# Changing a minibinder against a Hyphomicrobium invasion associated locus B family protein

The target is an invasion associated locus B family protein from Hyphomicrobium.

Target sequence: MMALRSIPTLICSAVALLWATPLSAQSADGAVEKGRYGQWIVHQSAGDDPKICFAASQPQTKEPAGANRSAIVFYVSAWPKDGIKSEVSIKLGYPIRPDSPVAVEVGTDEFQLFAKDDRAYVADATDELKLIEALKKGNAVVVKATSARGTQTTDTYSLQGISRALQEMASACP

Starting binder sequence: QKRPPSPAEELIFERAQKRLEEYEQGKSSLSEEEAKRLKEKLDKLDKKIYEEGITSEEFKEFLKGLQ

Computed backbone of the complex, before any changes:
């Protein structure tokens, strides 16, 4: 005679309390957030084709206020396959006036970037290294540009956390 | 479905633009045929990146042949 004991249906979901992964850690292209350092966020591409890392920030202030602009972002990127450790790219949020330089100021240091479409780049590798060093030492970076329609803008970014962001970027994308 | 490009997609597109500019300045190892193909891909995607939005499939197609 076997006595069958009814075990009450405790569906113990073995909730292994999985470490809650934040659902916002991954962007639309699958890039993974590596860390947040003050106003700077470091991402790594999801794959190696190509593998890239970038530190990104948005301006604290935008002049003139309320202008109709798309996204405004200051990038520093690393491209291991191309041997690029820190490339500056600035998205202005509008088509930039052709042949109009974009001014980038860190304290008393001033850099002129060339414009292409809605973005600004540093033309000379030596000037780019100087800009990166200035960014690490400064408190704010000011970006001044002119739209194709003639509107002048001034965007101010905090540099709080950028040195740590660049270290993380170099570690993720050597 | 069309959406704004992601940060990584924009940076990849931007790097491709810079590679074409380096070719035009005589500073690139791209062949003439590679540069022509690159220009065609950039021209096709330019409006989508800057104005219309892009789908993931359109960007994946752009990536084909960049390497």

All structures and binding outcomes here are computed predictions, not measurements.

## Candidate 1: Q to R at position 17

Q17, in the binder's first helix, only grazes target K116 and D117. For the change to R, the model expects binding to fall.

No reliable bound structure emerges, so the reason is a guess: arginine may put a positive charge too near target K116. The binder keeps Q17.

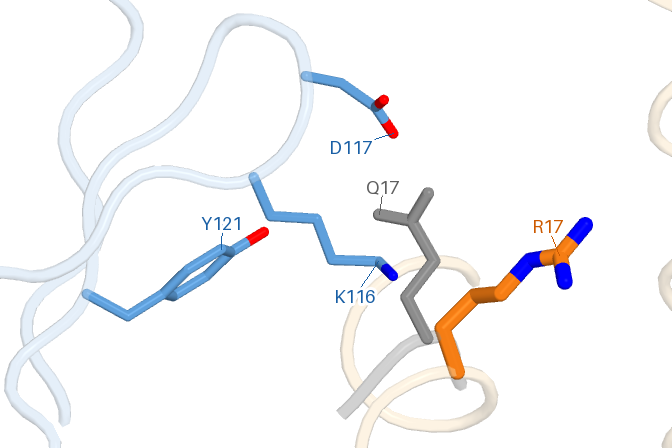
Q to R at position 17, with the old side chain gray, the new one orange, and target K116, D117 and Y121 blue. In every panel, a dashed line is a polar contact in that particular model; the description keeps to bonds found in a majority of the models.

## Candidate 2: P to F at position 7, I to L at 12, Q to N at 67

In the first helix, binder P7 rests against target F54 and Y75, and binder I12 against target P50, I52 and W79. The binder's last residue, Q67, hydrogen bonds to target D49. In terms of binding, the three changes presumably make this candidate inferior to the starting design.

The model cannot place it with confidence, and this result alone does not single out a culprit. All three changes are dropped.

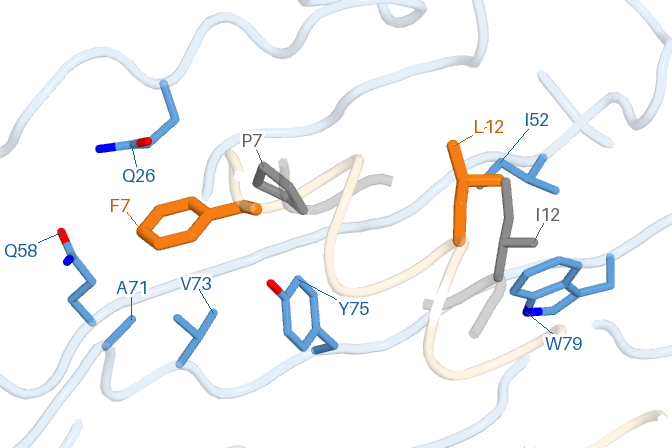
P to F at position 7 and I to L at 12, with target residues including I52, Y75 and W79.

## Candidate 3: P to R at position 7, D to T at 46, G to L at 65

Binder P7 lies against target F54 and Y75, while D46 in the binder's second helix and G65 in its third have no lasting target contact. Introduced together, the changes produce a large predicted loss in binding.

There is no dependable complex to inspect. A long, positive side chain may suit the aromatic patch poorly, but the other changes could also disturb the binder's fold. None is kept.

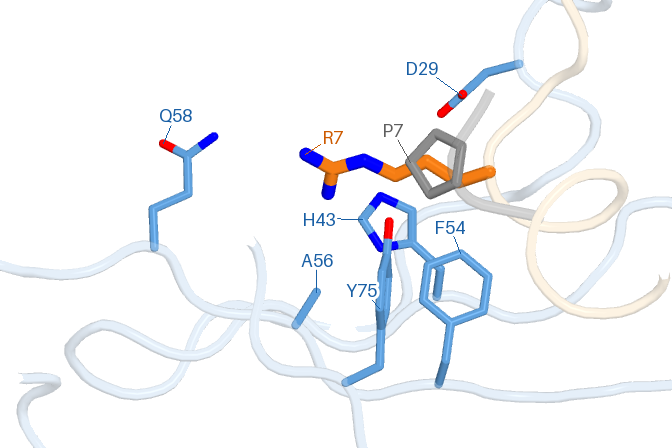
P to R at position 7, with target residues including D29, F54 and Y75.

## Candidate 4: I to L at position 12

This time binder I12, which touches target P50, I52 and W79, changes alone. Applied to the starting design, leucine is predicted to disfavor binding.

Its contacts cannot be modelled reliably. The two side chains are equal in size and similarly hydrophobic, so isoleucine's branching may simply fit better in this version of the interface. This change could also account for the loss in candidate 2. The binder keeps I12.

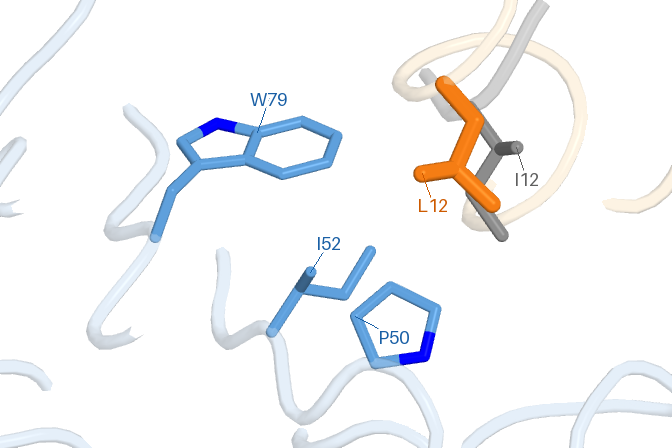
I to L at position 12, with target P50, I52 and W79.

## Candidate 5: E to Y at position 21

E21, further along the binder's first helix, leans on target K116 and forms a salt bridge with it. In silico, the change to Y should raise affinity for the target.

The tyrosine lies against target F114. Binder K18 gains a hydrogen bond to the backbone of target V122, while binder P7 loses touch with target Y75 and binder E9 with target D29. Aromatic packing probably outweighs the old salt bridge, since ion pairs exposed to water often contribute little. Binder Y21 is carried forward.

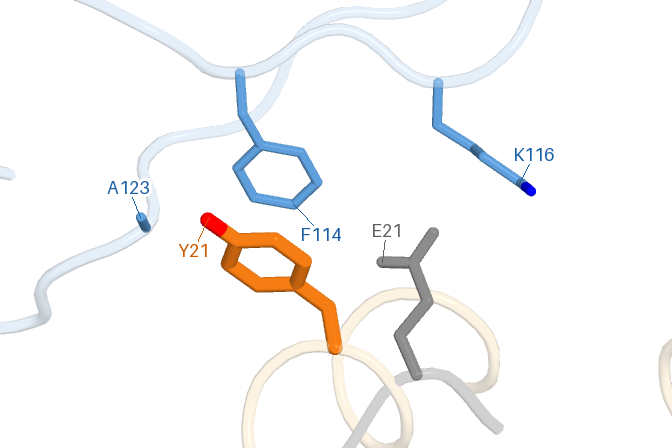
E to Y at position 21, with target F114, K116 and A123.

## Candidate 6: E to M at position 14

Binder E14, midway along the first helix, hydrogen bonds to target S89, touches target R119 and Y121, and forms a salt bridge with that arginine. For the change to M, the model expects binding to rise sharply.

Methionine nestles among target Y75, S89, R119 and Y121. Binder P7, E10 and L11 also pick up contacts with target Y75, K91 and S77, respectively. The likely explanation is that a site flanked by tyrosines prefers a flexible, nonpolar side chain. Burying a carboxylate means stripping away its water, and polar partners do not always repay that cost. Binder M14 is kept.

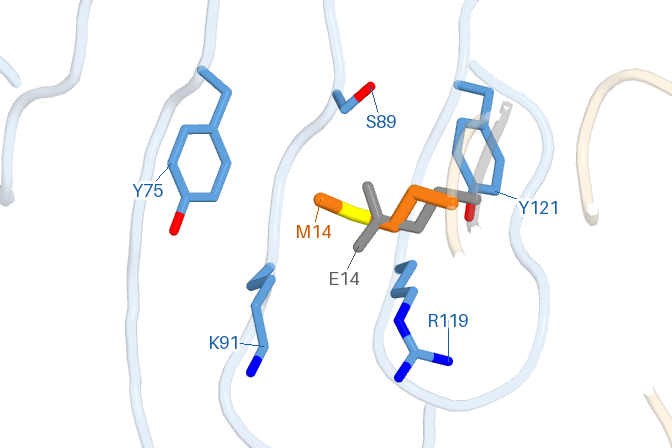
E to M at position 14, with target Y75, S89, K91, R119 and Y121.

## Candidate 7: S to T at position 6, P to E at 7, A to Y at 8

These residues sit where the binder's first helix begins. Binder S6 touches target D29, binder P7 meets target D29, F54 and Y75, and binder A8 just reaches target I52 and F54. Together, the changes presumably make the binder superior to the best design so far.

Binder T6 stays against target D29, and binder E7 retains the aromatic contacts while adding a hydrogen bond to target Y75. Binder Y8 spreads over target G30, S45 and I52. Among the shifts nearby, target I52 now meets binder L11 instead of I12. Both the added surface and the hydrogen bond could help, but their effects are not separated. All three changes go forward.

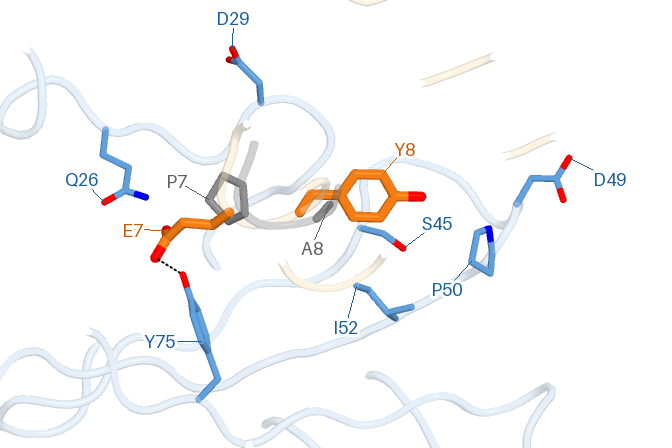
P to E at position 7 and A to Y at 8, with target residues including D29, S45, I52 and Y75.

## Candidate 8: E to D at position 7

Binder E7 sits against target F54 and Y75 and hydrogen bonds to the latter. Applied to the best design so far, shortening it to D is predicted to be neutral for binding.

Aspartate makes the same contacts, and binder M14 additionally reaches target I90 and K91. Either side chain seems long enough to bring a carboxylate to the tyrosine. The binder keeps E7.

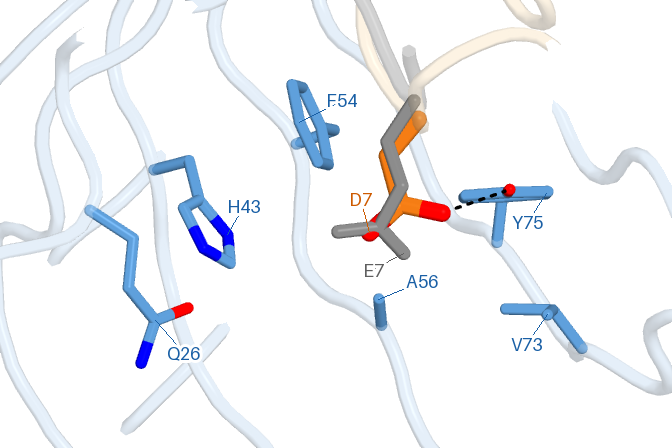
E to D at position 7, with target residues including H43, F54 and Y75.

## Candidate 9: I to L at position 12, K to A at 41, S to P at 56

Binder I12 now touches target P50 and W79, while K41 and S56, in the binder's second and third helices, make no consistent contact. In silico, these changes should not alter affinity.

Leucine keeps the same partners. Binder F13 and Y50 gain contacts around target D117 to R119, while binder Q17 loses its hydrogen bond to target R119. Leucine may be tolerated now because binder Y8 and L11 cover target I52, although the accompanying changes could be masking a cost. None is adopted.

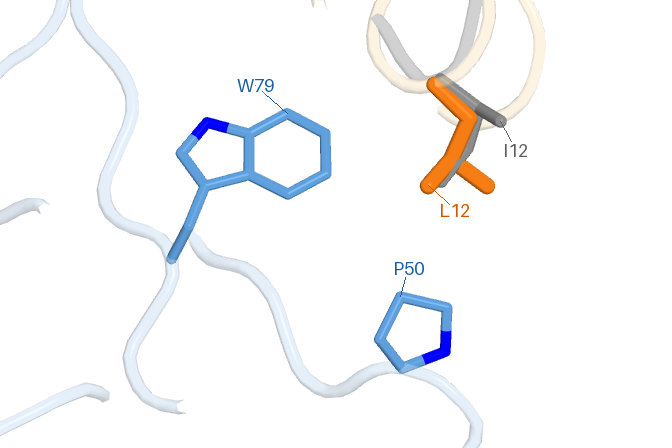
I to L at position 12, with target P50 and W79.

## Candidate 10: I to L at position 12, F to Y at 13, E to D at 58

Binder I12 contacts target P50 and W79, its neighbor F13 brushes target R119, and E58 in the binder's third helix has no regular partner on the target. For this combination, the model expects binding to hold.

Leucine again preserves the contacts, binder Y13 settles against target R119, and binder Q67 hydrogen bonds to target K81. These additions may be too peripheral to matter. The best design so far stands.

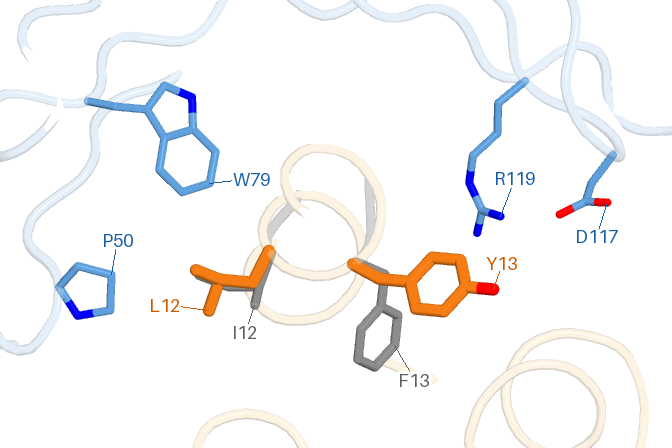
I to L at position 12 and F to Y at 13, with target P50, W79, D117 and R119.

## Candidate 11: F to Y at position 13

Binder F13, with its glancing contact to target R119, now changes alone. Tyrosine presumably leaves binding on par with the best design so far.

The new ring lies against target R119, and binder Y50 also touches and hydrogen bonds to that arginine. A flexible surface side chain can probably take on new partners with little net benefit. The binder keeps F13.

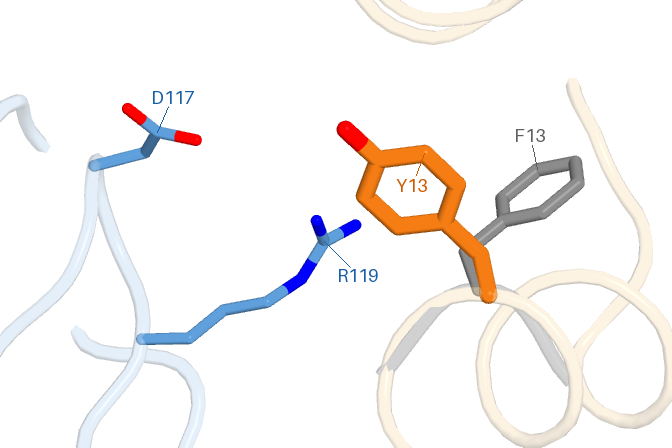
F to Y at position 13, with target D117 and R119.

## Candidate 12: R to K at position 37

R37, in the binder's second helix, does not engage the target. Introducing K produces no net change in predicted binding.

Lysine keeps the charge and also stays clear of the target, which likely explains the result. Binder T6 loses contact with target D29 at no apparent cost. The change is not kept.

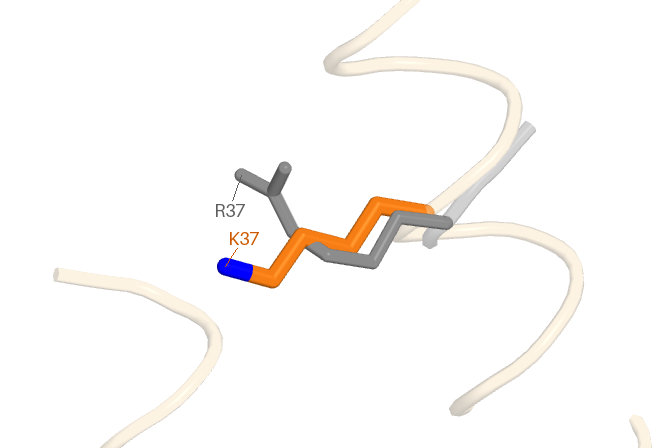
R to K at position 37, with no target residue near enough to draw.

## Candidate 13: E to R at position 10, Y to H at 50, I to A at 54

Binder E10, in the first helix, touches target K91 and forms salt bridges with it and target R119. Binder Y50, in the second helix, and I54, in the following loop, lack persistent target contacts. Applied together, the changes are modelled as neutral for binding.

Binder R10 touches and hydrogen bonds to target Y75, but also lies against the similarly charged target K91. The new interactions may offset the lost salt bridges, though other contacts shift too. Binder H50 and A54 remain uninvolved, and nothing is carried forward.

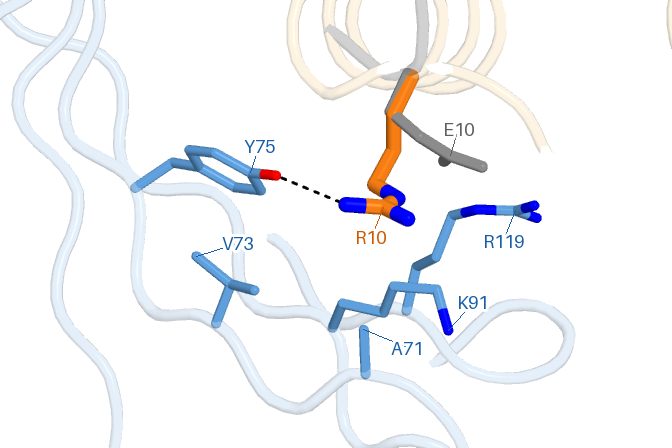
E to R at position 10, with target residues including Y75, K91 and R119.

## Candidate 14: R to I at position 15, Q to E at 17, K to D at 18

All three sit in the first helix. Binder R15 lies along target W79 and I84 and pairs with target E87. Binder Q17 touches target K116 and hydrogen bonds to target D117, R119 and Y121. Binder K18 forms salt bridges with target E87 and E128, touches target Y121 and hydrogen bonds to the backbone of target V122. In silico, the changes should greatly lower affinity.

The binder docks differently. Its I15 moves to the patch around target F54, Y75 and W79, while its E17 and D18 both pair with target R119. Removing the positive charges facing target E87 and E128 is a plausible cause, though no change is isolated. All are discarded.

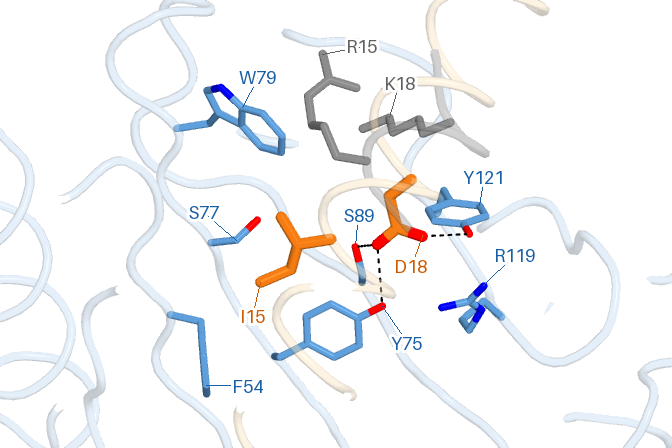
K to D at position 18 and R to I at 15, with target residues including Y75, W79, R119 and Y121.

## Candidate 15: I to V at position 54

Binder I54 lies in the loop between the second and third helices, without stable target contact. For the change to V, the model expects binding to hold.

Valine is also off the interface, and its similar shape probably leaves the loop intact. Binder T6 again slips away from target D29. The binder keeps I54.

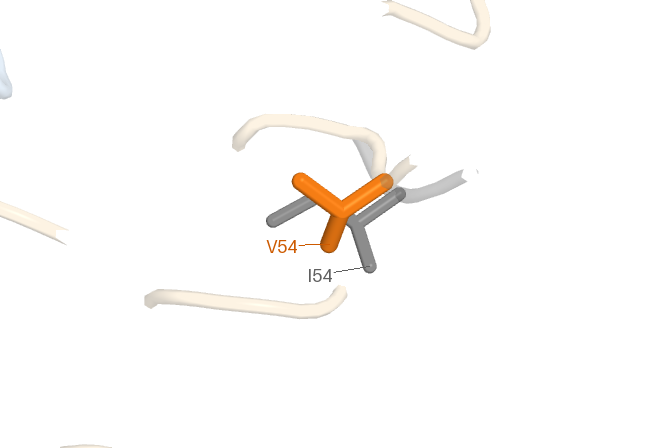
I to V at position 54, with no target residue within drawing range.

## Candidate 16: L to M at position 30

Binder L30, in the loop after the first helix, has no sustained contact with the target. Methionine presumably leaves binding level with the best design so far.

It finds no target partner either, and the contact between binder T6 and target D29 drops out. One nonpolar residue seems to stand in for the other. The change is not adopted.

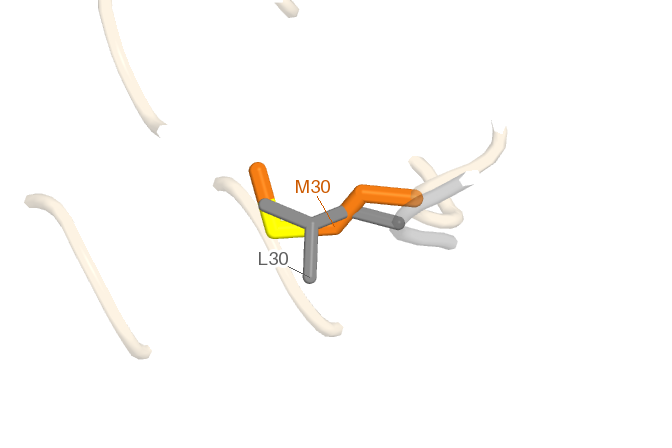
L to M at position 30, with no target residue close enough to show.

## Candidate 17: E to W at position 52

E52, late in the binder's second helix, has no sustained contact with the target. Introducing W produces a large loss in predicted binding.

The model no longer settles on a trustworthy complex, and the contacts do not explain why. A bulky aromatic might disturb the fold or encourage competing placements, but that is speculation. The binder keeps E52.

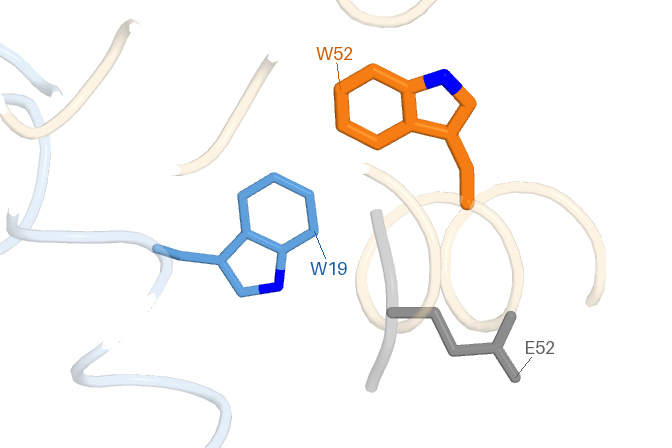
E to W at position 52, laid onto the earlier design's pose, with target W19.

## Candidate 18: E to Q at position 10

Binder E10 rests against target K91 and pairs its charge with target K91 and R119. Applied to the best design so far, Q is expected to be neutral for binding.

Glutamine still touches target K91 and hydrogen bonds to it. Binder Y50 gains contact with target D118, while binder M14 loses target S89. Together with candidate 13, this suggests that position 10 does not need a negative charge. The binder keeps E10.

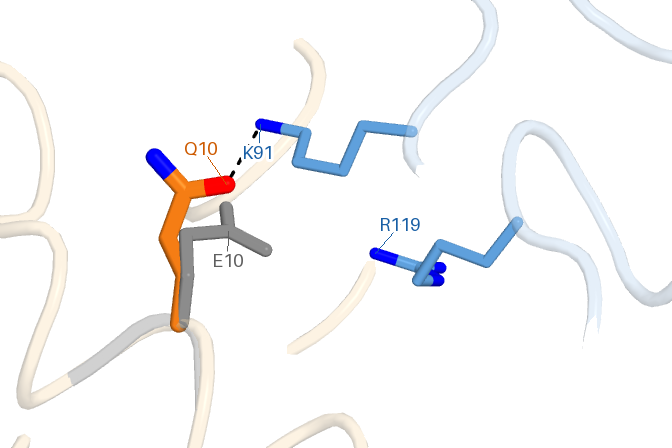
E to Q at position 10, with target K91 and R119.

## The final design and what the target wants

The best design overall is candidate 7, which carries T6, E7, Y8, M14 and Y21. It is predicted to bind far better than the start, with a confidently modelled interface.

Final binder sequence: QKRPPTEYEELIFMRAQKRLYEYEQGKSSLSEEEAKRLKEKLDKLDKKIYEEGITSEEFKEFLKGLQ

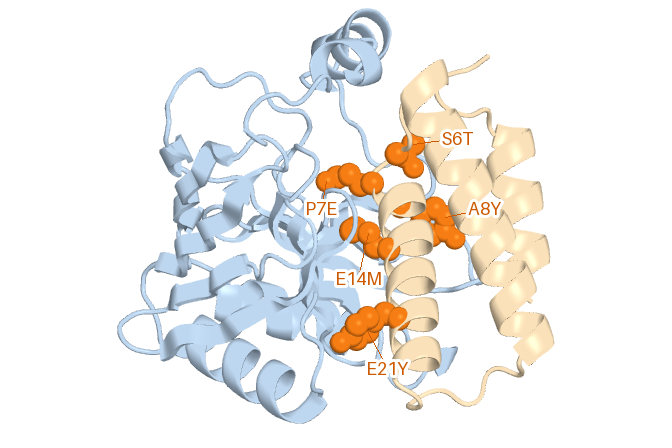
The whole final complex, with the target pale blue, the binder pale orange, and side chains that differ from the start as orange spheres.

The predictions favor an interface carried mainly by the binder's first helix. The clearest preferences are a flexible nonpolar residue at position 14, between target Y75 and Y121, and an aromatic at 21, against target F114. Each replaces a glutamate that made a salt bridge. At the start of the helix, T6, E7 and Y8 are favored as a group, and D serves equally at 7. Binder L11 and I12 supply nonpolar contact around target W79, with isoleucine the safer choice at 12.

The predictions also favor keeping binder R15, Q17 and K18 together, offering positive charges to target E87 and E128 and hydrogen bonds around target D117 to Y121. Position 10 accepts several long polar side chains, and 13 takes F or Y. Conservative changes at 30, 37 and 54 bring no expected gain. The things to avoid are swapping out the 15, 17 and 18 group for nonpolar and acidic residues, putting W at 52 and, less certainly, F or R at 7, which appear only alongside other changes.